A lysine on one of the target's helices sits where two of the nanobody's loops, CDR1 and CDR3, converge. The target is a Mor transcription activator family protein from Zoogloea sp., possibly just one domain of it. All structures and binding effects here are computed estimates, untested by experiment.

Target: MNLPPVIRDLAALIGIENVMVLLDHHMLGCDWRISKTRDSEWYREWSDVLGEGPTDVVMRAWGGEVVYFANCAKVIQQERDRAMVAQYDALIADGLSTRAARRTLCRKFRLSDKRVRLIVNGAPPPVTQGPSILTNEQLDMFGF

Starting nanobody: EVQLVESGGGLVQAGGSLRLSCVASGITIKFNTMAWYRQPPGNERDWVATIGDDRTFYADSVKGRFTVSRDNAKNTLYLQMNSLEPEDTATYYCWDISLDIWGQGTLVTVSS

Computed backbone of the complex, before any changes:
Amino acid sequence: MNLPPVIRDLAALIGIENVMVLLDHHMLGCDWRISKTRDSEWYREWSDVLGEGPTDVVMRAWGGEVVYFANCAKVIQQERDRAMVAQYDALIADGLSTRAARRTLCRKFRLSDKRVRLIVNGAPPPVTQGPSILTNEQLDMFGF
Amino acid sequence: EVQLVESGGGLVQAGGSLRLSCVASGITIKFNTMAWYRQPPGNERDWVATIGDDRTFYADSVKGRFTVSRDNAKNTLYLQMNSLEPEDTATYYCWDISLDIWGQGTLVTVSS
């Protein structure tokens, strides 16, 4: 299922990782009046959670708007997980060890190694031709 | 070790152009949300541009003059700055928003 348009725009602006932080702190599912200055309830609440950097980006991009941020936790988490699996595979293809790739993802997505392992190991098997079909007798002959 | 290293700053006349580079090592920036920030002398840092998912976003003050891009093969983020004005004088920082990693900055001075 595709992300709601506002959530997709937010993820492109500050990263899906920061959208997950807002989700985890219950900041989605309501309207926010995005201020043009740092002196607002919105700015204080978002910067306490994200830091001033990402909050400043949203302020400069959408200041003066009232924005509804749909709370689609399952869809947002699914999209985060798909992105993580794709990035894991690309890191492995670039020559990183599985440990180094997971360490990178732990830092980026702010998750434990156990959680990252569960996500990347839950990916569907690659779409490849399976091994040639061999009978059990043939497999025994080759020592399988 | 993860590092972002900016370069390409210098002294330029008003109306001129510069291209800043930010070379990343120890990470692949292809999938990361990356940004440029600047800090004018004696002032707070200010957002310049963001690139994520092949989308780009610009502060109003630089829109139409600056272009952010990246070259995934070189693992490098770029900021092309055209029609430079004295108000663009600042230290420019590369920021990996996804990993919250900053470079050390490169100074751009625009003379009138």

Numbering is sequential along each chain, without an antibody scheme. Three-letter residues are the target's unless assigned to the binder, and every mutation is in the binder. The lysine is Lys108. Elsewhere, CDR2 lies against Ala12 and Leu13, while the framework covers Val57 and forms salt bridges with Arg38 and Arg60.

The first candidate changes arginine 55 to isoleucine in CDR2 and serine 98 to glycine in CDR3. The arginine pairs with Asp9 but sits near Arg8, and the serine hydrogen-bonds to Glu17. Following these mutations, the complex is predicted to be more stable, and this becomes the current lead. The isoleucine packs against Arg8 and Ala12, the glycine makes little contact, and the binder's Thr33 gains backbone partners at Ala11 and Ala12. Relief of charge repulsion may outweigh the lost polar bonds.

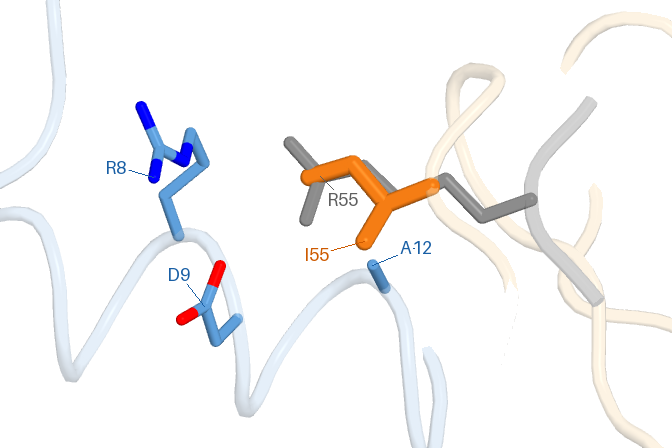
Arginine 55 (old, gray) to isoleucine (new, orange), with the target's Arg8, Asp9 and Ala12 in blue. Only one of the repeated predictions is pictured each time, with dashes for its possible hydrogen bonds; the text goes by what most predictions agree on, which may be fewer bonds.

Next come isoleucine 27 to glycine, threonine 33 to phenylalanine, isoleucine 97 to alanine and glycine 98 to isoleucine. The original isoleucines touch Gln87 and Ile14 respectively, and the threonine bonds to the target's backbone. Should these be adopted, the target is expected to be held far more weakly. No reliable pose emerges. Phenylalanine cannot make the threonine's side-chain hydrogen bonds, one of several possible causes.

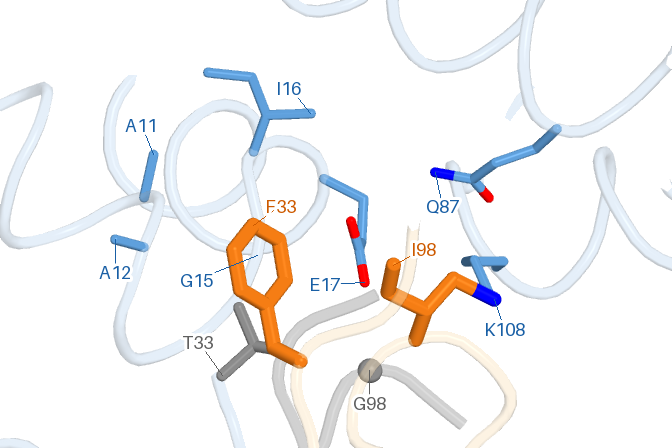
Threonine 33 to phenylalanine and glycine 98 to isoleucine, with Ala11, Ala12, Gly15, Glu17 and Lys108.

In CDR1, phenylalanine 31 to isoleucine and asparagine 32 to aspartate alter residues touching Ala86, Gln87 and Lys108. This binder should bind far less avidly than the current lead, by prediction. The aspartate forms a salt bridge with Lys108, but the isoleucine trades Ala86 for Leu91, and the binder's Thr33 loses Ala11 and Ala12. The loop may be sitting differently.

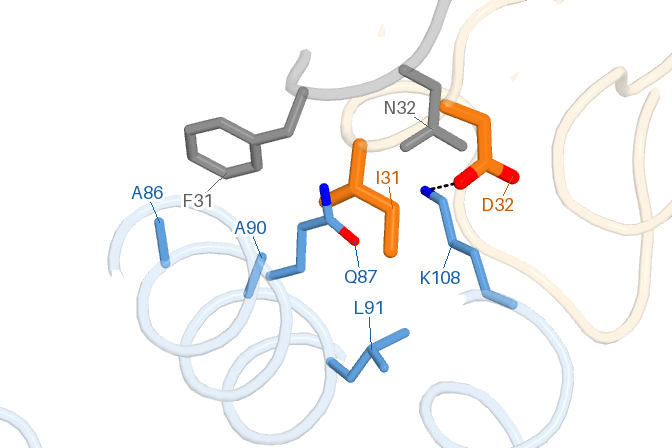
Phenylalanine 31 to isoleucine and asparagine 32 to aspartate, with Ala86, Gln87, Leu91 and Lys108.

Another candidate takes isoleucine 51 to lysine, glycine 52 to lysine, phenylalanine 57 to lysine and isoleucine 97 to methionine. The first two graze Ala12, the phenylalanine covers Ala12 and Leu13, and position 97 meets Ile14 and Pro54. After these mutations, predicted binding is much looser. The model finds no convincing placement, perhaps because lysines suit this nonpolar patch poorly.

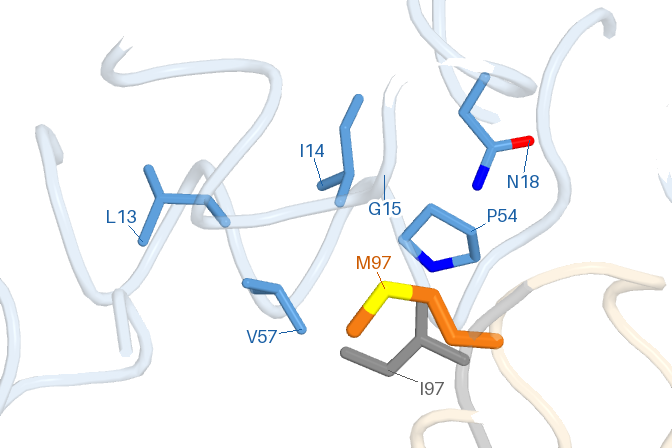
Isoleucine 97 to methionine, with Leu13, Ile14 and Pro54.

Lysine 30 to serine, at a position without lasting contact, accompanies phenylalanine 31 to leucine and asparagine 32 to aspartate, beside Gln87 and Lys108. Under this set, computed binding is better, making it the current lead. The leucine stays on Gln87 and the aspartate again pairs with Lys108. Since the earlier aspartate candidate lost, the difference presumably lies in leucine's shape, the removed lysine, or both.

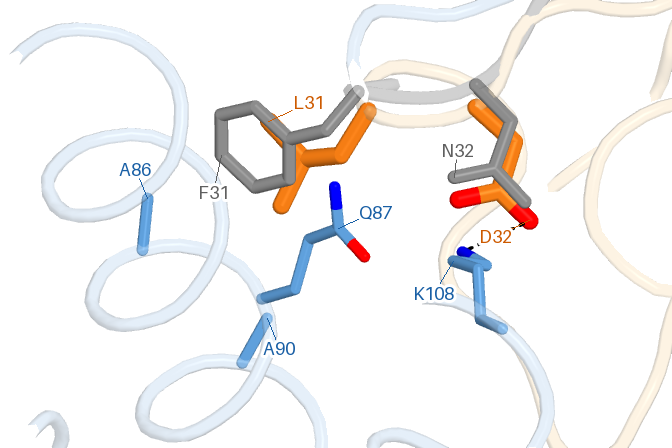
Phenylalanine 31 to leucine and asparagine 32 to aspartate, with Ala86, Gln87 and Lys108.

Threonine 28 to alanine, threonine 33 to serine, aspartate 53 to glycine and isoleucine 97 to valine trim residues that touch Ala90, Ala11, Met1 (faintly) and Ile14, respectively. Modeled binding rises, and all four are carried forward in the current lead. The serine bonds to the backbone of Ala11, Ala12 and Gly15, and the valine keeps Ile14. Gln87 gains hydrogen bonds from the alanine's backbone and the binder's Asp32. Smaller side chains may let the loops settle closer.

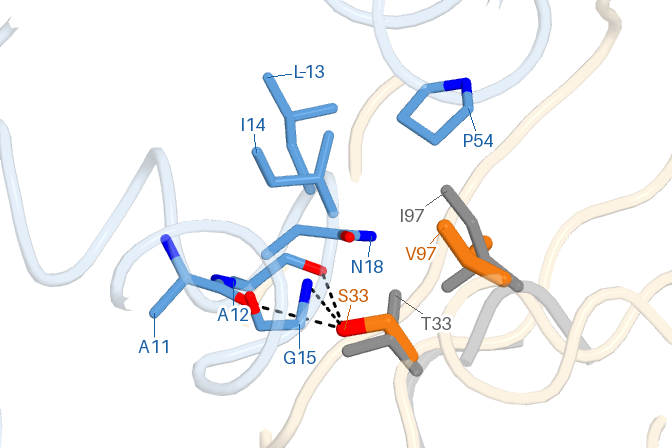
Threonine 33 to serine and isoleucine 97 to valine, with Ala11, Ala12, Ile14 and Gly15.

Leucine 31 to phenylalanine, isoleucine 55 to arginine and glycine 98 to serine restore starting residues near Gln87, Arg8 and Glu17. Following these reversions, the modeled complex is less stable. The bonds to Asp9 and Glu17 return, but so does the like charge beside Arg8, and CDR1 loses its hydrogen bonds to Gln87. That exchange appears unfavorable.

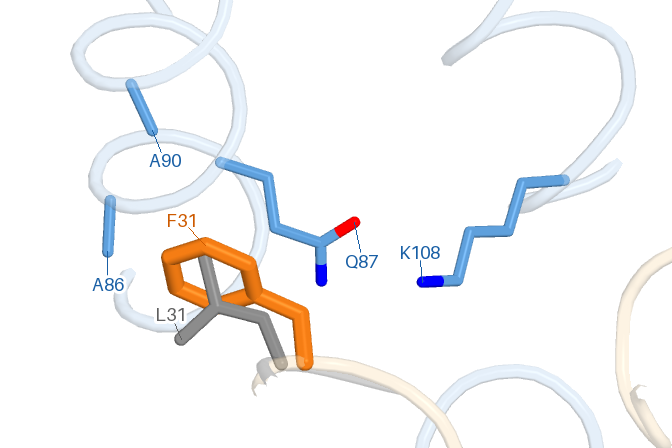
Leucine 31 to phenylalanine, with Ala86, Gln87 and Ala90.

Phenylalanine 57 to tyrosine changes the ring over Asp9, Ala12 and Leu13, while leucine 99 to valine shortens the residue against Arg107 and Lys108. Should both be adopted, the predicted hold is much weaker. The tyrosine shifts toward Ala61, the valine misses Arg107, and the framework's Tyr37 and Trp47 leave Val57. Lost packing is the likely cost.

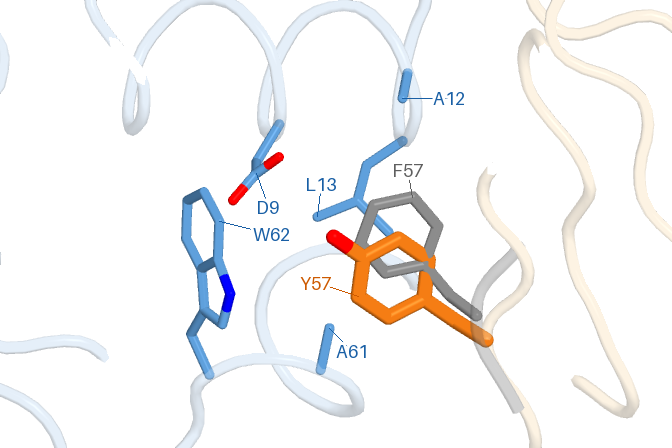
Phenylalanine 57 to tyrosine, with Asp9, Ala12, Leu13 and Ala61.

Aspartate 32 to tryptophan replaces the partner of Gln87 and Lys108, and glycine 98 to threonine adds a side chain near Glu17. The resulting binder is expected to bind far less avidly than the current lead. The tryptophan packs against both former partners and the threonine hydrogen-bonds to Lys108, which apparently cannot make up for the salt bridge.

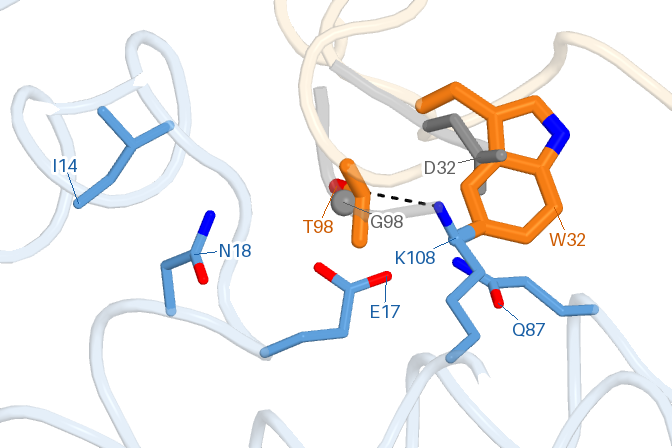
Aspartate 32 to tryptophan and glycine 98 to threonine, with Glu17, Gln87 and Lys108.

Alanine 28 to isoleucine, where the backbone bonds to Gln87, joins leucine 31 to phenylalanine, isoleucine 55 to arginine and glycine 98 to serine, near Ala86, Arg8 and Glu17. After these mutations, the modeled grip is much looser. The pose shifts, with the new isoleucine on Ala90, Leu91 and Asp94 and the arginine away from Asp9. The reversions alone cost less, suggesting that bulk at 28 displaces the binder.

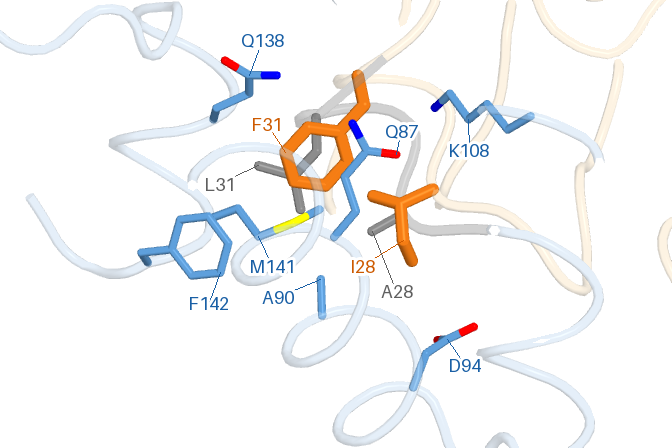
Leucine 31 to phenylalanine and alanine 28 to isoleucine, with Gln87, Ala90 and Asp94.

Threonine 50 to leucine and phenylalanine 57 to leucine both alter contacts with Leu13. Under this pair, predicted binding is about the same, and the current lead stays. Position 50 now meets Val57, and position 57 meets Leu13 and Ala61. New nonpolar packing may offset the bonds that the binder's Ser33 loses to Ala11 and Gly15.

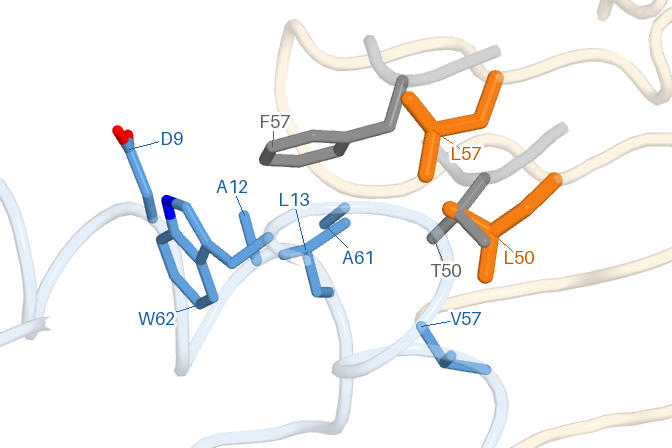
Phenylalanine 57 to leucine and threonine 50 to leucine, with Leu13, Val57 and Ala61.

Isoleucine 55 to arginine and glycine 98 to asparagine change the packing on Arg8 and Ala12 and the light contact with Glu17. Computed binding falls sharply. The arginine pairs with Asp9 and the asparagine bonds to Glu17 and the Ile14 backbone, yet packing on Val57 and Arg107 thins. Repulsion from Arg8 and crowding at 98 could both contribute.

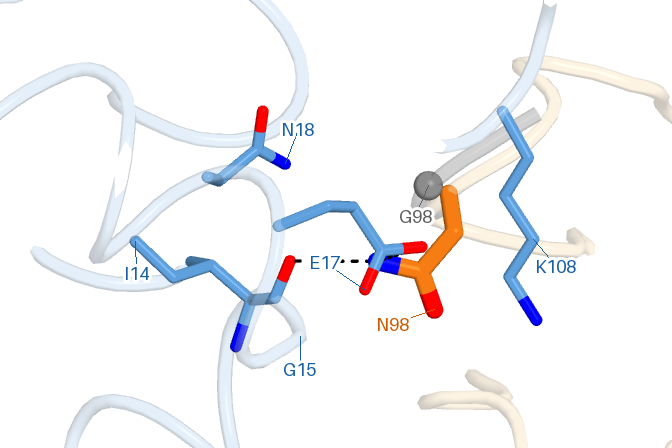
Glycine 98 to asparagine, with Ile14, Glu17 and Lys108.

Aspartate 32 to glutamate lengthens the partner of Lys108, alongside glycine 52 to glutamate and phenylalanine 57 to methionine, both by Ala12. Following these mutations, the complex is predicted to be far less stable. Its pose is uncertain, though position 52 may simply lack room for a side chain.

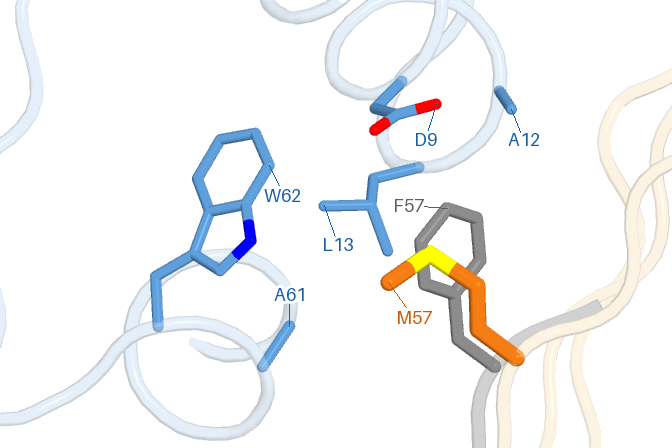
Phenylalanine 57 to methionine, with Asp9, Ala12 and Leu13.

Alanine 28 to valine and leucine 99 to arginine affect contacts with Gln87, Arg107 and Lys108. Should they be adopted, a weaker hold is expected. The valine touches Ala90 in place of the backbone bond to Gln87. The arginine bonds to Gln87 but brings positive charge close to Lys108, a probable penalty.

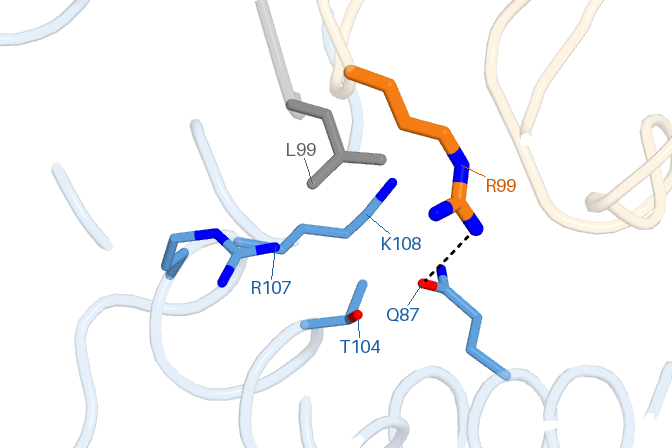
Leucine 99 to arginine, with Gln87, Arg107 and Lys108.

Glycine 52 to leucine adds bulk beside Ala12, and leucine 99 to valine removes some from Arg107 and Lys108. This binder should bind far less avidly than the current lead, the model predicts. No dependable pose is found. Valine 99 retained a pose earlier, so suspicion falls on position 52.

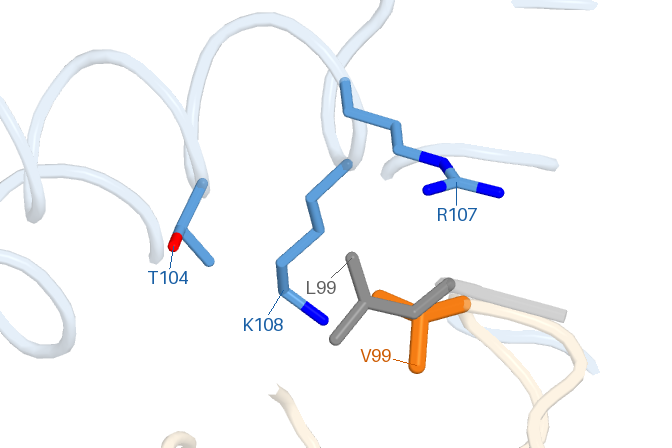
Leucine 99 to valine, with Thr104, Arg107 and Lys108.

Isoleucine 27 to aspartate and alanine 28 to leucine, both at Gln87, come with phenylalanine 57 to methionine over Leu13 and valine 97 to methionine over Ile14. After these mutations, binding is likely much looser in the model. The binder moves, positions 27 and 28 leave Gln87, and its Ser33 loses Ala11 and Gly15. The methionines' new contacts seem not to compensate.

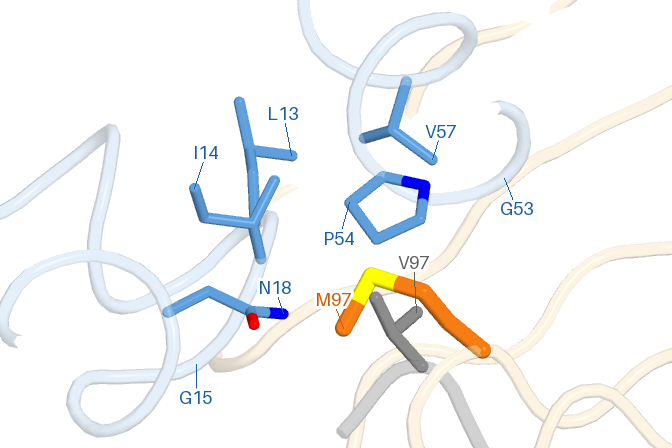
Valine 97 to methionine, with Leu13, Ile14 and Pro54.

Glycine 26 to threonine and glycine 52 to isoleucine fill positions skimming Leu91 and Ala12. With them, phenylalanine 57 to leucine and tryptophan 95 to glutamine remove rings from Leu13 and Pro54. Under these mutations, predicted binding is far worse. No trustworthy pose remains, as with every replacement of glycine 52, though none was tested alone.

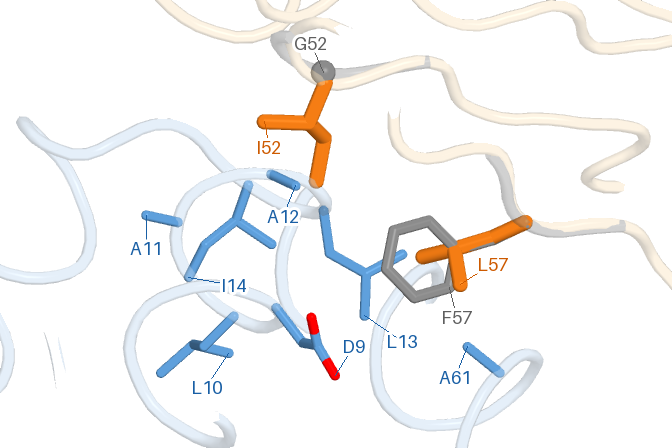
Phenylalanine 57 to leucine and glycine 52 to isoleucine, overlaid on the current lead's pose, with Asp9, Ala12 and Leu13.

The best design overall is the sixth candidate, which accumulates the mutations of the first, fifth and sixth. It is predicted to bind far better than the start, with a confidently modeled interface.

Final nanobody: EVQLVESGGGLVQAGGSLRLSCVASGIAISLDSMAWYRQPPGNERDWVATIGGDITFYADSVKGRFTVSRDNAKNTLYLQMNSLEPEDTATYYCWDVGLDIWGQGTLVTVSS

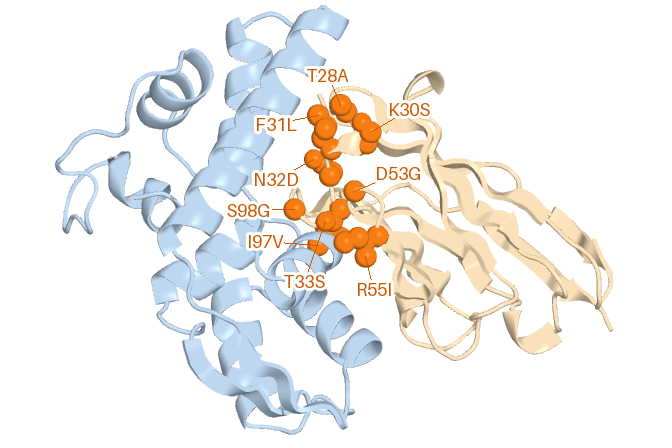
The final complex, with the target pale blue, the binder pale orange and side chains that differ from the start as orange spheres.

The predictions favor a close fit built from modest side chains, although grouped mutations leave individual credit uncertain. In CDR1, they favor the binder's Asp32 against Lys108, its Ile27, Ala28 and Leu31 around Gln87, and a small hydroxyl at 33 facing the backbone from Ala11 to Gly15. Nonpolar residues suit 55 by Arg8, 57 over Leu13, 97 on Ile14 and 99 along Arg107 and Lys108. The binder's Tyr37, Trp47 and Trp95 cover the helix bearing Pro54 and Val57, and its Glu44 and Asp46 pair with Arg38 and Arg60; of these, only Trp95 was ever mutated. The models disfavor side chains in place of glycine at 52 and 98, bulk at 28, and positive charge beside Arg8 or Lys108. A new hydrogen bond is a poor trade here when it appears to unseat the surrounding contacts.